# Mutation review of a minibinder against RsmD

The target is 16S rRNA (guanine(966)-N(2))-methyltransferase RsmD.

Target sequence: MRVVAGSAKGRRLAAPAGRATRPTGDRVREATFNALGSLGVVQDAEVLDAFAGSGALGIEALSRGARHATFVDRDPKAISVVQGNVETIGFGDAATILRREVARFLADELRRFDLAFLDPPYATTDEEWSALLAAVDATTLVLEANRDIDLPEGLSLRRRGRYGDTVVTIAGREPR

Starting binder sequence: MRIRFRNGVIPVKDDDDDFDFDIRRFRDADGKRKIKLIIFNKDGKKIQERVFDNPEGASIEIID

Co-folded model of the target and the binder:
């Protein structure tokens, strides 16, 4: 896989072995970030890449001008891959890398993010999704799933795209 | 699970096979590259914190 655009365009990214779905990753990421770019939410953003895997989403955000990305994954193989990718590309100083379960991280985290990516396993239940959406504190959320995810009150749909079996939902938190 | 930085295995006080940890790369007040490692027990409490000089940008290695 490769960084699609920005300061690191064309740079190769390693991926953890054993991903359940792989074939459309660069295309999905391109389409997602084209939508985020038209919404104006990436530049200078504080980014969360939850369930980071290779870190491709957070790294793409950094390449396109995000200020900082926090990468969270419970899989030690993913943590090793993210470290390698951010260092090889030169984004190490803009990255915080956490080996933790995402639900536990969100329970303890007090920061508000500008942009959060939630890419949990496709087996993630509706109850688990509801809990994640209730716990994350971000202005813009990007949900990657194999189905439409219902948005709770307080989140409004900005964009939904379908790319093979992947459904990407972009939601915004309404101001109070 | 064991973790290593450069040529040294990092001892973990809690002997569990599975532990949470944070890796933060940063520059200190003098602009020198550092890496911070924070290790947590199964209850989520911080049990170790280490800061290393990291002028060449090495990674924390995870060893099975």
């Amino acid at each position: 896989m490769r960084v699609v655009a920005g300061s690191a365009k064309g740079r190769r990214l390693a991926a953890p072995a054993g991903r359940a779905t792989r074939p459309t990753g660069d295309r999905v990421r391109e389409a997602t970030f084209n939508a985020l770019g038209s919404l104006g939410v990436v530049q200078d953003a504080e980014v969360l890449d939850a369930f980071a895997g290779s870190g491709a989403l957070g790294i793409e955000a950094l390449s396109r001008g995000a200020r900082h990305a926090t990468f969270v994954d419970r899989d030690p193989k993913a943590i090793s891959v993210v470290q390698g990718n951010v260092e090889t590309i030169g984004f190490g100083d803009a990255a915080t890398i956490l080996r933790r379960e995402v639900a536990r991280f969100l329970a303890d985290e007090l920061r508000r993010f500008d942009l959060a990516f939630l890419d949990p396993p496709y087996a993630t239940t509706d109850e688990e999704w509801s809990a994640l959406l209730a716990a994350v504190d971000a202005t813009t959320l990007v949900l990657e799933a194999n189905r439409d995810i219902d948005l709770p009150e307080g989140l409004s749909l900005r964009r939904r795209g379908r790319y093979g079996d992947t459904v990407v939902t972009i939601a915004g938190r309404e101001p109070r | 699970m064991r973790i290593r930085f450069r040529n040294g295995v990092i001892p973990v006080k809690d002997d569990d096979d599975d532990f949470d940890f944070d890796i933060r790369r940063f520059r200190d007040a003098d602009g020198k590259r550092k890496i911070k490692l924070i290790i947590f027990n199964k209850d989520g409490k911080k049990i170790q914190e280490r800061v290393f000089d990291n002028p060449e940008g090495a990674s924390i290695e995870i060893i099975d």

All structures and outcomes here come from computed predictions, not from measurements of binding.

## Step 1: R25K and K42P

The binder mutations R25K and K42P are disfavored by the calculation relative to the starting design. Originally, R25 on binder strand 2 forms a salt bridge with target E87 and rests against target G92, while loop residue K42 makes a backbone hydrogen bond to target R104. Lysine shortens the charged side chain and proline constrains the loop. The variant cannot be placed reliably, so neither effect can be traced, and the starting design remains the current lead.

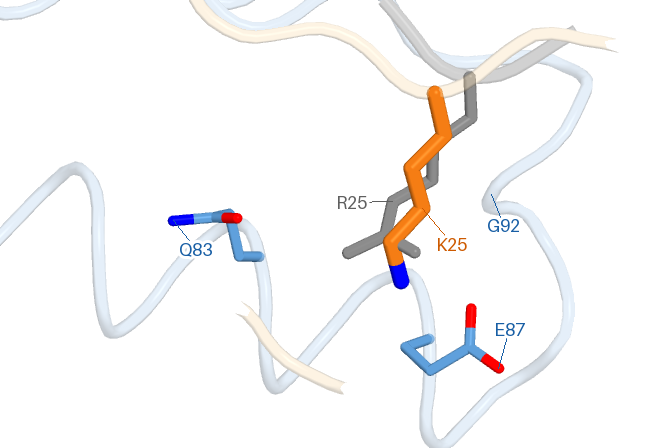
R25K is shown near target Q83, E87 and G92, with the variant laid onto the earlier pose, the old side chain gray, the new one orange and target residues blue. Only one of the repeated predictions is pictured each time, with dashes for its possible hydrogen bonds; only those that persist from model to model count as bonds in the text.

## Step 2: F19V, F21W and R24Q

With F19V, F21W and R24Q, predicted affinity falls. Binder F21 pairs its backbone with target R99 and lays its ring against target I79 and R99. In the preceding loop, F19 has a backbone hydrogen bond to the same arginine, while R24 only grazes target T96. Tryptophan may be too bulky here, but with no dependable pose and three simultaneous changes, that is conjecture.

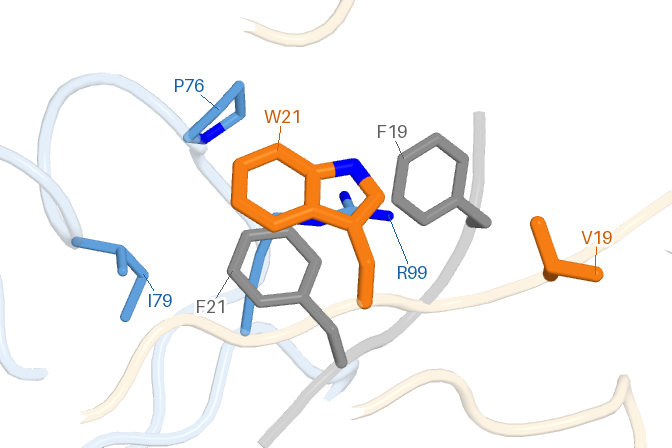
F21W and F19V are shown with target P76, I79 and R99.

## Step 3: D18N, R25D and I62V

The modelled interface deteriorates under D18N, R25D and I62V. D18N neutralizes a loop residue that pairs with target R99, and I62V trims a strand 5 side chain lying against target I79 and S80. R25D puts an acid where the binder meets target E87, plausibly turning attraction into repulsion. The binding arrangement is too uncertain to apportion the loss.

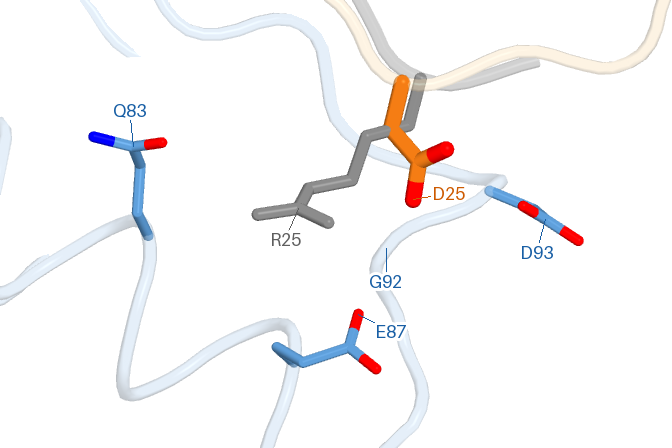
R25D is shown with target Q83, E87, G92 and D93, the variant superimposed on the earlier pose.

## Step 4: M1A

M1A alone lowers predicted affinity. The binder's terminal methionine leans on target P76, and alanine probably lacks the reach to cover that nonpolar ring. The variant has no trustworthy placement, so this explanation rests on the old contact only.

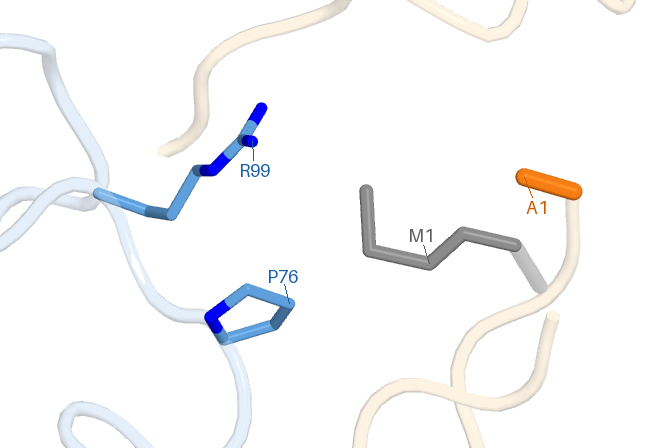
M1A is shown with target P76 and R99.

## Step 5: F19I, R27K and S59D

The calculation disfavors F19I, R27K and S59D together. Binder F19 bonds to target R99 through backbone, R27 on strand 2 pairs with target D93, and loop residue S59 sits against target Q83. Lysine alters the geometry available for the salt bridge, and aspartate brings negative charge toward the helix bearing target E87. Either could cost something, but the prediction settles on no clear pose.

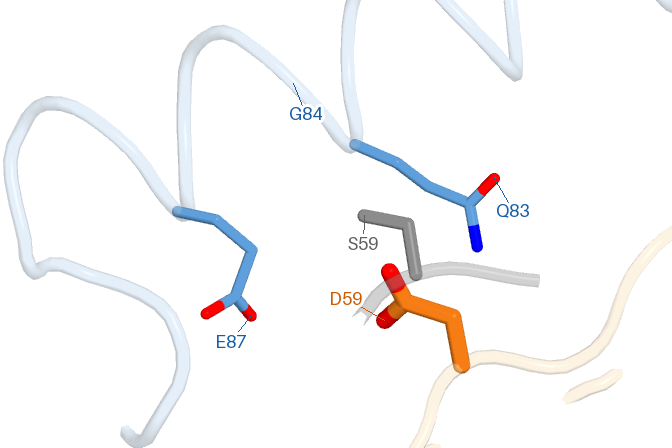
S59D is shown with target Q83, G84 and E87.

## Step 6: R25K

Made on its own, R25K reduces predicted affinity. This mutation is therefore unfavorable even without the proline of step 1. Positive charge at binder position 25 seems insufficient to reproduce what arginine does against target E87 and G92, so side-chain shape may matter. The new contacts again cannot be resolved, and the starting design is still the current lead.

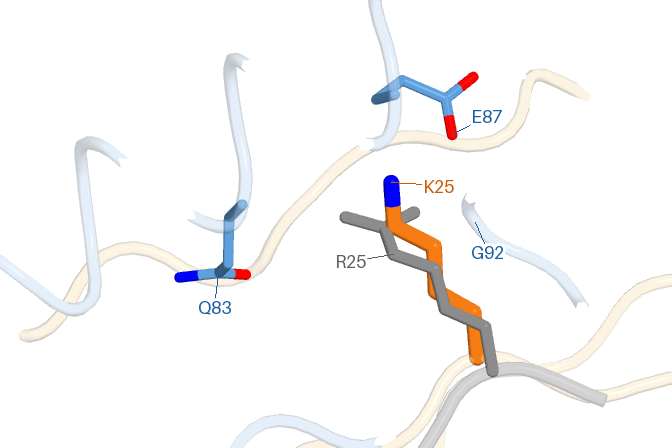
R25K, overlaid on the earlier pose, is shown with target Q83, E87 and G92.

## Step 7: F21L and R25M

Predicted affinity rises sharply with F21L and R25M, and this variant becomes the current lead. Binder M25 gives up the salt bridge and settles against target Q83, V86, E87, G92 and I97. A flexible, nonpolar side chain plausibly suits this partly hydrophobic patch between helix and strand better than arginine, lysine or aspartate.

L21 retains the backbone pairing with target R99 but loses the ring's contacts with target I79 and R99. Binder I23, R24 and M1 gain packing against target I97, T96 and R99, respectively. The salt bridges from binder D20 to target R99 and binder R27 to target D93 disappear, as does binder F40's contact with target R100. M25 offers the more visible explanation, although neither mutation is tested alone.

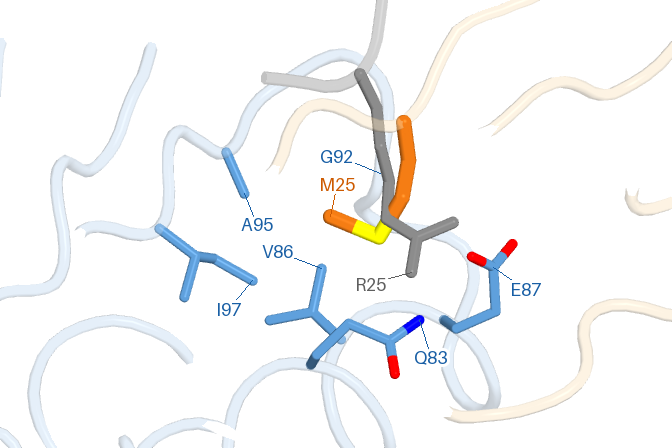
R25M is shown with target Q83, V86, E87, G92, A95 and I97.

## Step 8: D20E and L21E

D20E with L21E is strongly disfavored by the calculation. In the current lead, D20 lies against target R100 and forms a salt bridge with target R104, while L21 pairs with the backbone of target R99. Extra acid might seem suited to these arginines, but position 21 also lies near the nonpolar target I79, where a charge could be costly. No reliable pose emerges to test that idea.

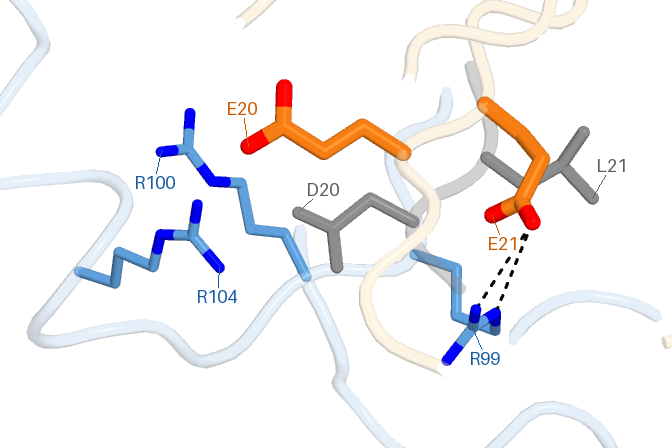
D20E and L21E are shown with target R99, R100 and R104.

## Step 9: L21M and I35F

After L21M and I35F, the modelled interface deteriorates markedly. Binder M21 keeps the backbone pairing, adds side-chain contact with target R99 and makes a backbone hydrogen bond to target R100. On strand 3, however, F35 only skims target Q83, against which I35 had packed. Binder M25 also loses Q83, and binder M1 and D18 lose their contacts with target R99. Gains between binder R27 and target D93, and binder I62 and target S80, do not compensate. Poorer packing around Q83 is a possible cause.

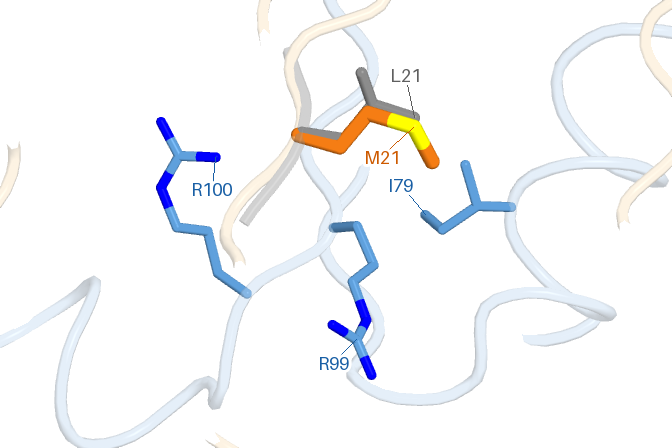
L21M is shown with target I79, R99 and R100.

## Step 10: L21S, R24I and I60P

A large fall in predicted affinity follows L21S, R24I and I60P. The first two alter the binder strand where it meets target R99 and T96. The third replaces a loop residue that both contacts target Q83 and makes a backbone hydrogen bond to it. Serine offers little nonpolar surface, and proline has no backbone NH to donate. Both are plausible liabilities, but the variant's position on the target is unresolved.

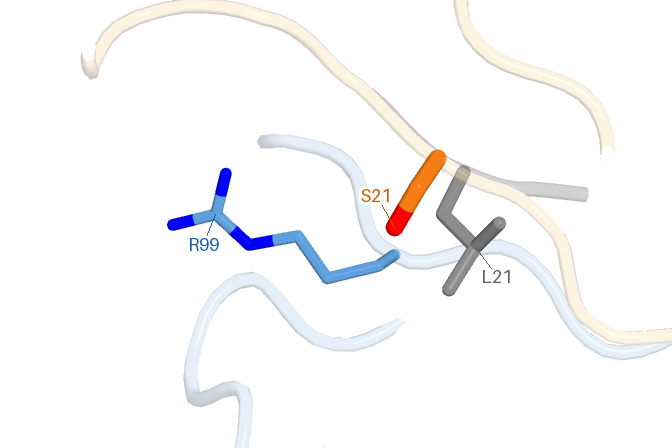
L21S is shown with target R99, with the variant placed on the earlier pose.

## Step 11: F19Q

F19Q is favored by the calculation and joins F21L and R25M in the current lead. Binder residue 19 makes a backbone hydrogen bond to target R99 both before and after, so the ring is not needed for that interaction. Elsewhere, binder D64 gains a salt bridge with R99, while binder M1 leaves target P76 and R99. A polar side chain may suit this acidic loop, but the changed contacts lie at the binder's termini, suggesting an indirect benefit.

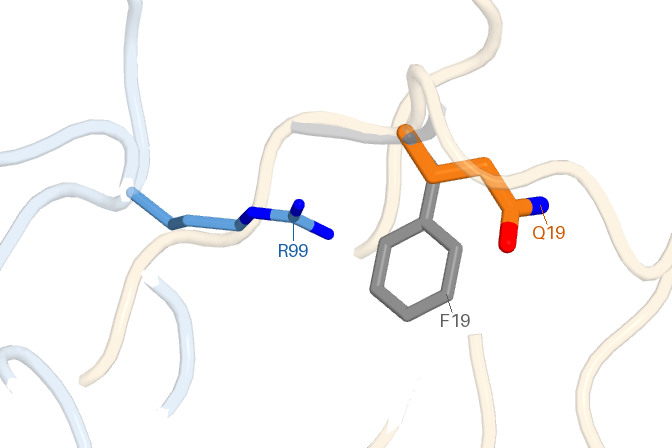
F19Q is shown with target R99.

## Step 12: P11E, S59I and I62V

Combining P11E, S59I and I62V lowers predicted affinity. Binder position 11 has no persistent target contact in either form, and I59 gains packing against target G84. V62 keeps target P76 and the backbone hydrogen bond to target S80 but no longer reaches target I79. Binder D14 and L21 pick up contacts with target R99, and D14 also meets P76. The loss of binder I23's packing against target Q83 and I97, and of binder D64's salt bridge, may outweigh those gains.

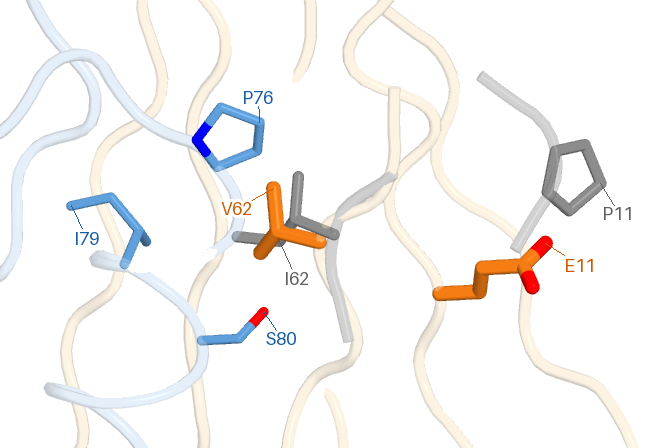
I62V and P11E are shown with target P76, I79 and S80.

## Step 13: I60V

The modelled interface deteriorates with I60V alone. Valine preserves this binder loop's packing and backbone hydrogen bond at target Q83, and even adds a backbone hydrogen bond to target S80. The contacts do not explain the decline.

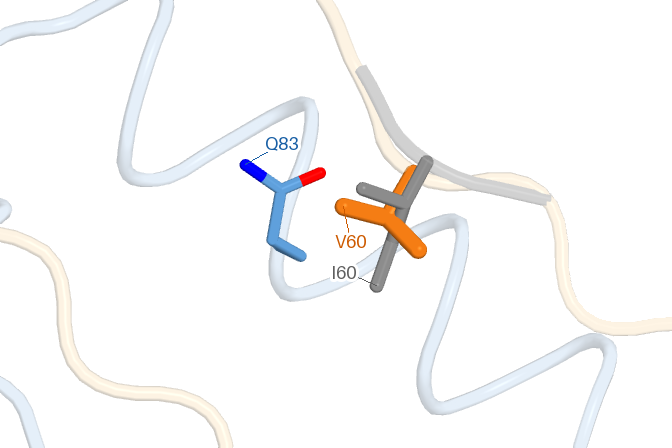
I60V is shown with target Q83.

## Step 14: I23W and S59M

Predicted affinity drops steeply for I23W with S59M. Binder I23 pairs its backbone with target I97 and fits its side chain against target Q83 and I97, whereas S59 only brushes target Q83 and G84. Crowding by tryptophan in the middle of the paired strand is the likelier problem. That remains an inference, since the mutations come together and yield no credible pose.

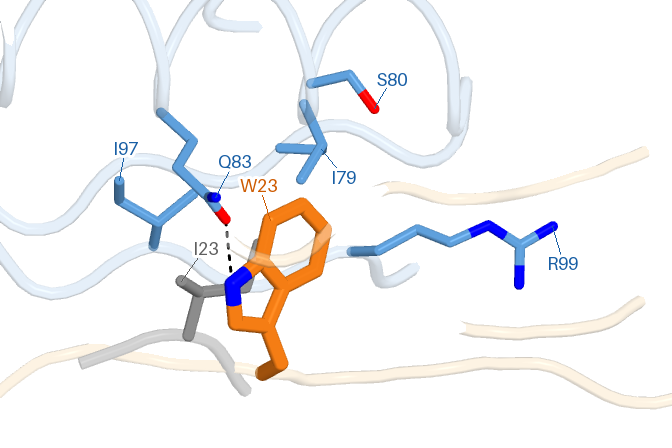
I23W is shown with target I79, S80, Q83, I97 and R99.

## Step 15: D43Q and I62Y

The calculation heavily disfavors D43Q and I62Y. Binder loop position 43 has no lasting target contact before or after. Y62 still touches target P76 and I79 but loses the backbone hydrogen bond to target S80. Binder I60's packing on target Q83 and binder D64's salt bridge with target R99 also go, although binder A58 gains a backbone hydrogen bond to Q83. The large ring may displace the binder's C-terminal segment from the helix.

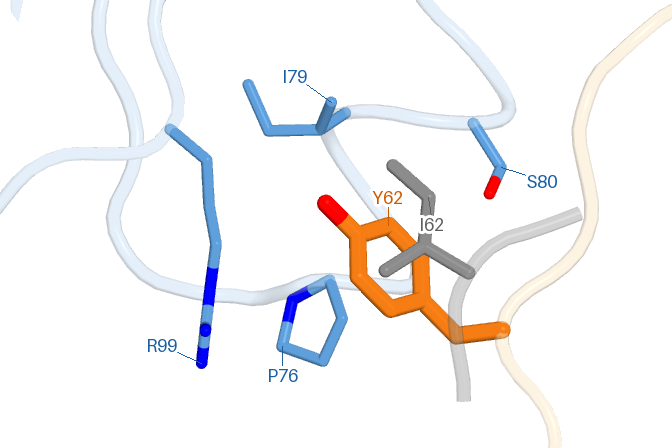
I62Y is shown with target P76, I79, S80 and R99.

## Step 16: N54R, I60V and I62V

With N54R, I60V and I62V, predicted affinity rises, and all three enter the current lead. Binder N54 scarcely reaches target E87, but R54 forms salt bridges with both E87 and target D93. Binder R27 regains D93, and binder G57 and A58 add backbone hydrogen bonds to target E87 and Q83, respectively, while binder M25 loses contact with E87. V60 keeps its interactions with Q83, and V62 holds target P76 and S80 but gives up I79.

I60V is disfavored alone, and I62V appears earlier only in disfavored combinations. This points to the long, positive R54 as the likely source of the gain, though it is never isolated and the valines may behave differently alongside it.

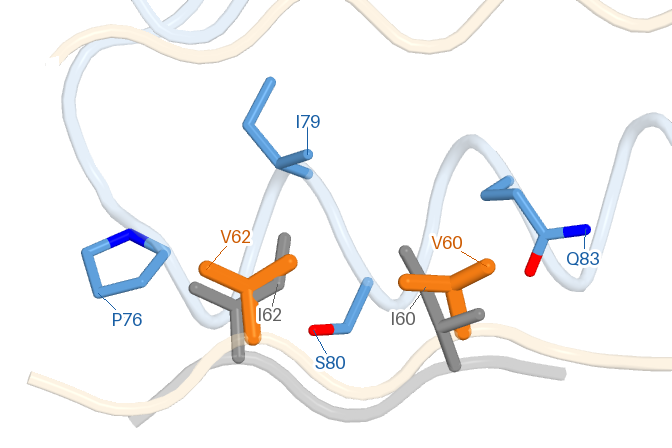
I62V and I60V are shown with target P76, I79, S80 and Q83.

## Step 17: I47L, S59I and D64N

The set I47L, S59I and D64N is disfavored by the calculation. Position 47, on binder strand 4, makes no consistent target contact either way, and I59 again rests against target G84. N64 stays on target P76 but, being neutral, loses the salt bridge to target R99. Binder D20 also loses its salt bridge to target R100. Weaker charge pairing with these arginines is a reasonable explanation.

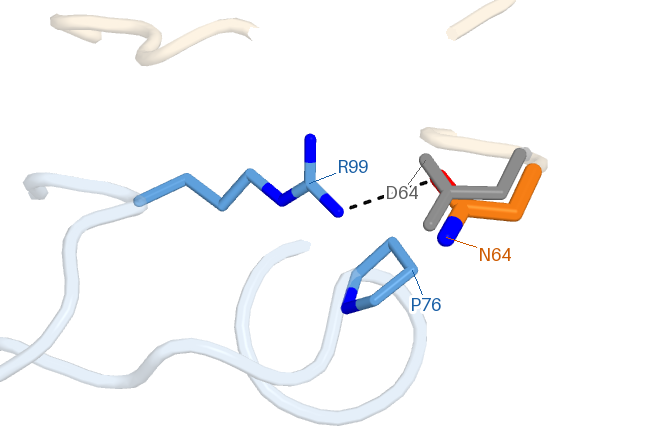
D64N is shown with target P76 and R99.

## Step 18: L21G, D22E and V62A

The modelled interface deteriorates severely with L21G, D22E and V62A. In the current lead, L21 makes backbone hydrogen bonds with target R99 and R100, D22 contacts target L98 and pairs with R100, and V62 meets target P76 and S80. Glycine could loosen the strand, glutamate shifts the charge outward, and alanine removes packing surface. With no well-defined pose, these effects cannot be separated.

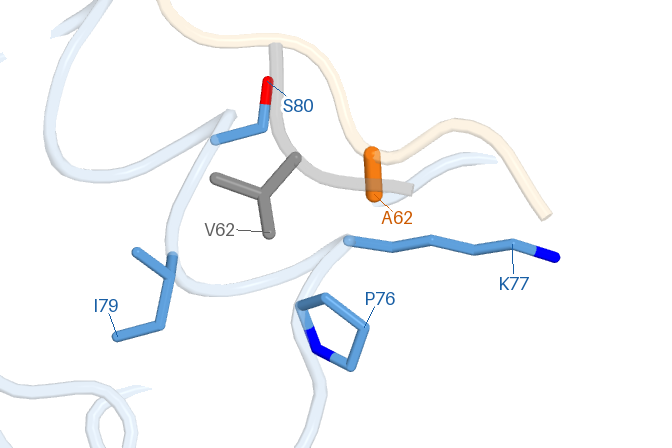
V62A is shown with target P76, K77, I79 and S80.

## Step 19: A58D, S59G and V60I

A58D, S59G and V60I bring a large fall in predicted affinity. Binder position 58 loses its backbone hydrogen bond to target Q83 and now only grazes Q83 and E87. Binder G57 loses its hydrogen bond to target E87, although binder R54 gains packing there. Position 59 remains marginal, and I60 keeps the contacts valine had with Q83. An acid near E87 and a more flexible glycine may together unsettle the loop.

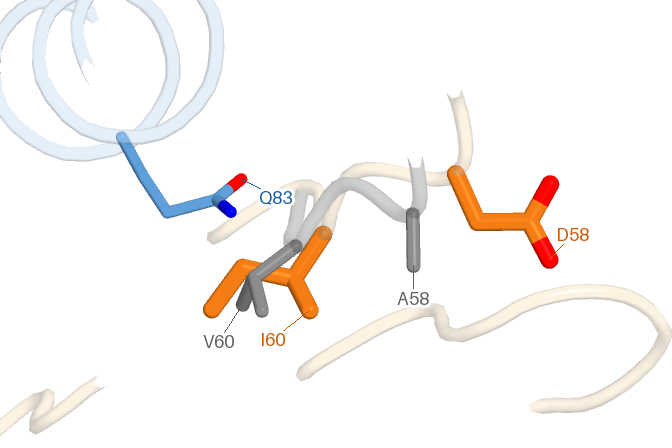
V60I and A58D are shown with target Q83.

## The resulting design

The best design overall comes from step 16 and carries F19Q, F21L, R25M, N54R, I60V and I62V. The calculation favors it strongly over the start and predicts its interface with confidence.

Final binder sequence: MRIRFRNGVIPVKDDDDDQDLDIRMFRDADGKRKIKLIIFNKDGKKIQERVFDRPEGASVEVID

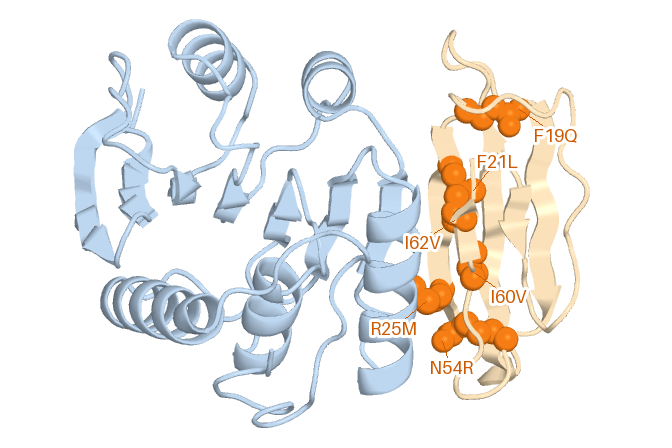
The final complex is shown with the target pale blue, the binder pale orange and the side chains that differ from the start as orange spheres.

## What the predictions favor against RsmD

The predictions favor a binder strand paired with the target's own, with binder L21 and I23 bonded to the backbone of target R99 and I97. Medium-sized nonpolar side chains suit this strand: leucine at 21, isoleucine at 23 and methionine at 25, where it meets target Q83, G92 and I97.

Complementary charges flank that core. Binder D18, D20, D22 and D64 pair with the basic patch of target R74, R99, R100 and R104, and glutamine is preferred to phenylalanine at binder position 19. At the other end, binder R27, R33 and R54 engage target E87 and D93. Along the target helix, binder G57, A58, V60 and V62 supply backbone hydrogen bonds to E87, Q83 and S80, with a compact branched side chain at 62 against target P76. Valine at 60 and 62 is supported only in combination with R54.

The calculations argue against large aromatics at binder positions 21, 23, 35 and 62, acids at 21, 25, 58 and 59, serine or glycine at 21, proline at 60, and removing the charge at 64. These cautions come from combined mutations and are provisional. Only R25K, M1A and I60V are disfavored in isolation, each in the design on which it is tested.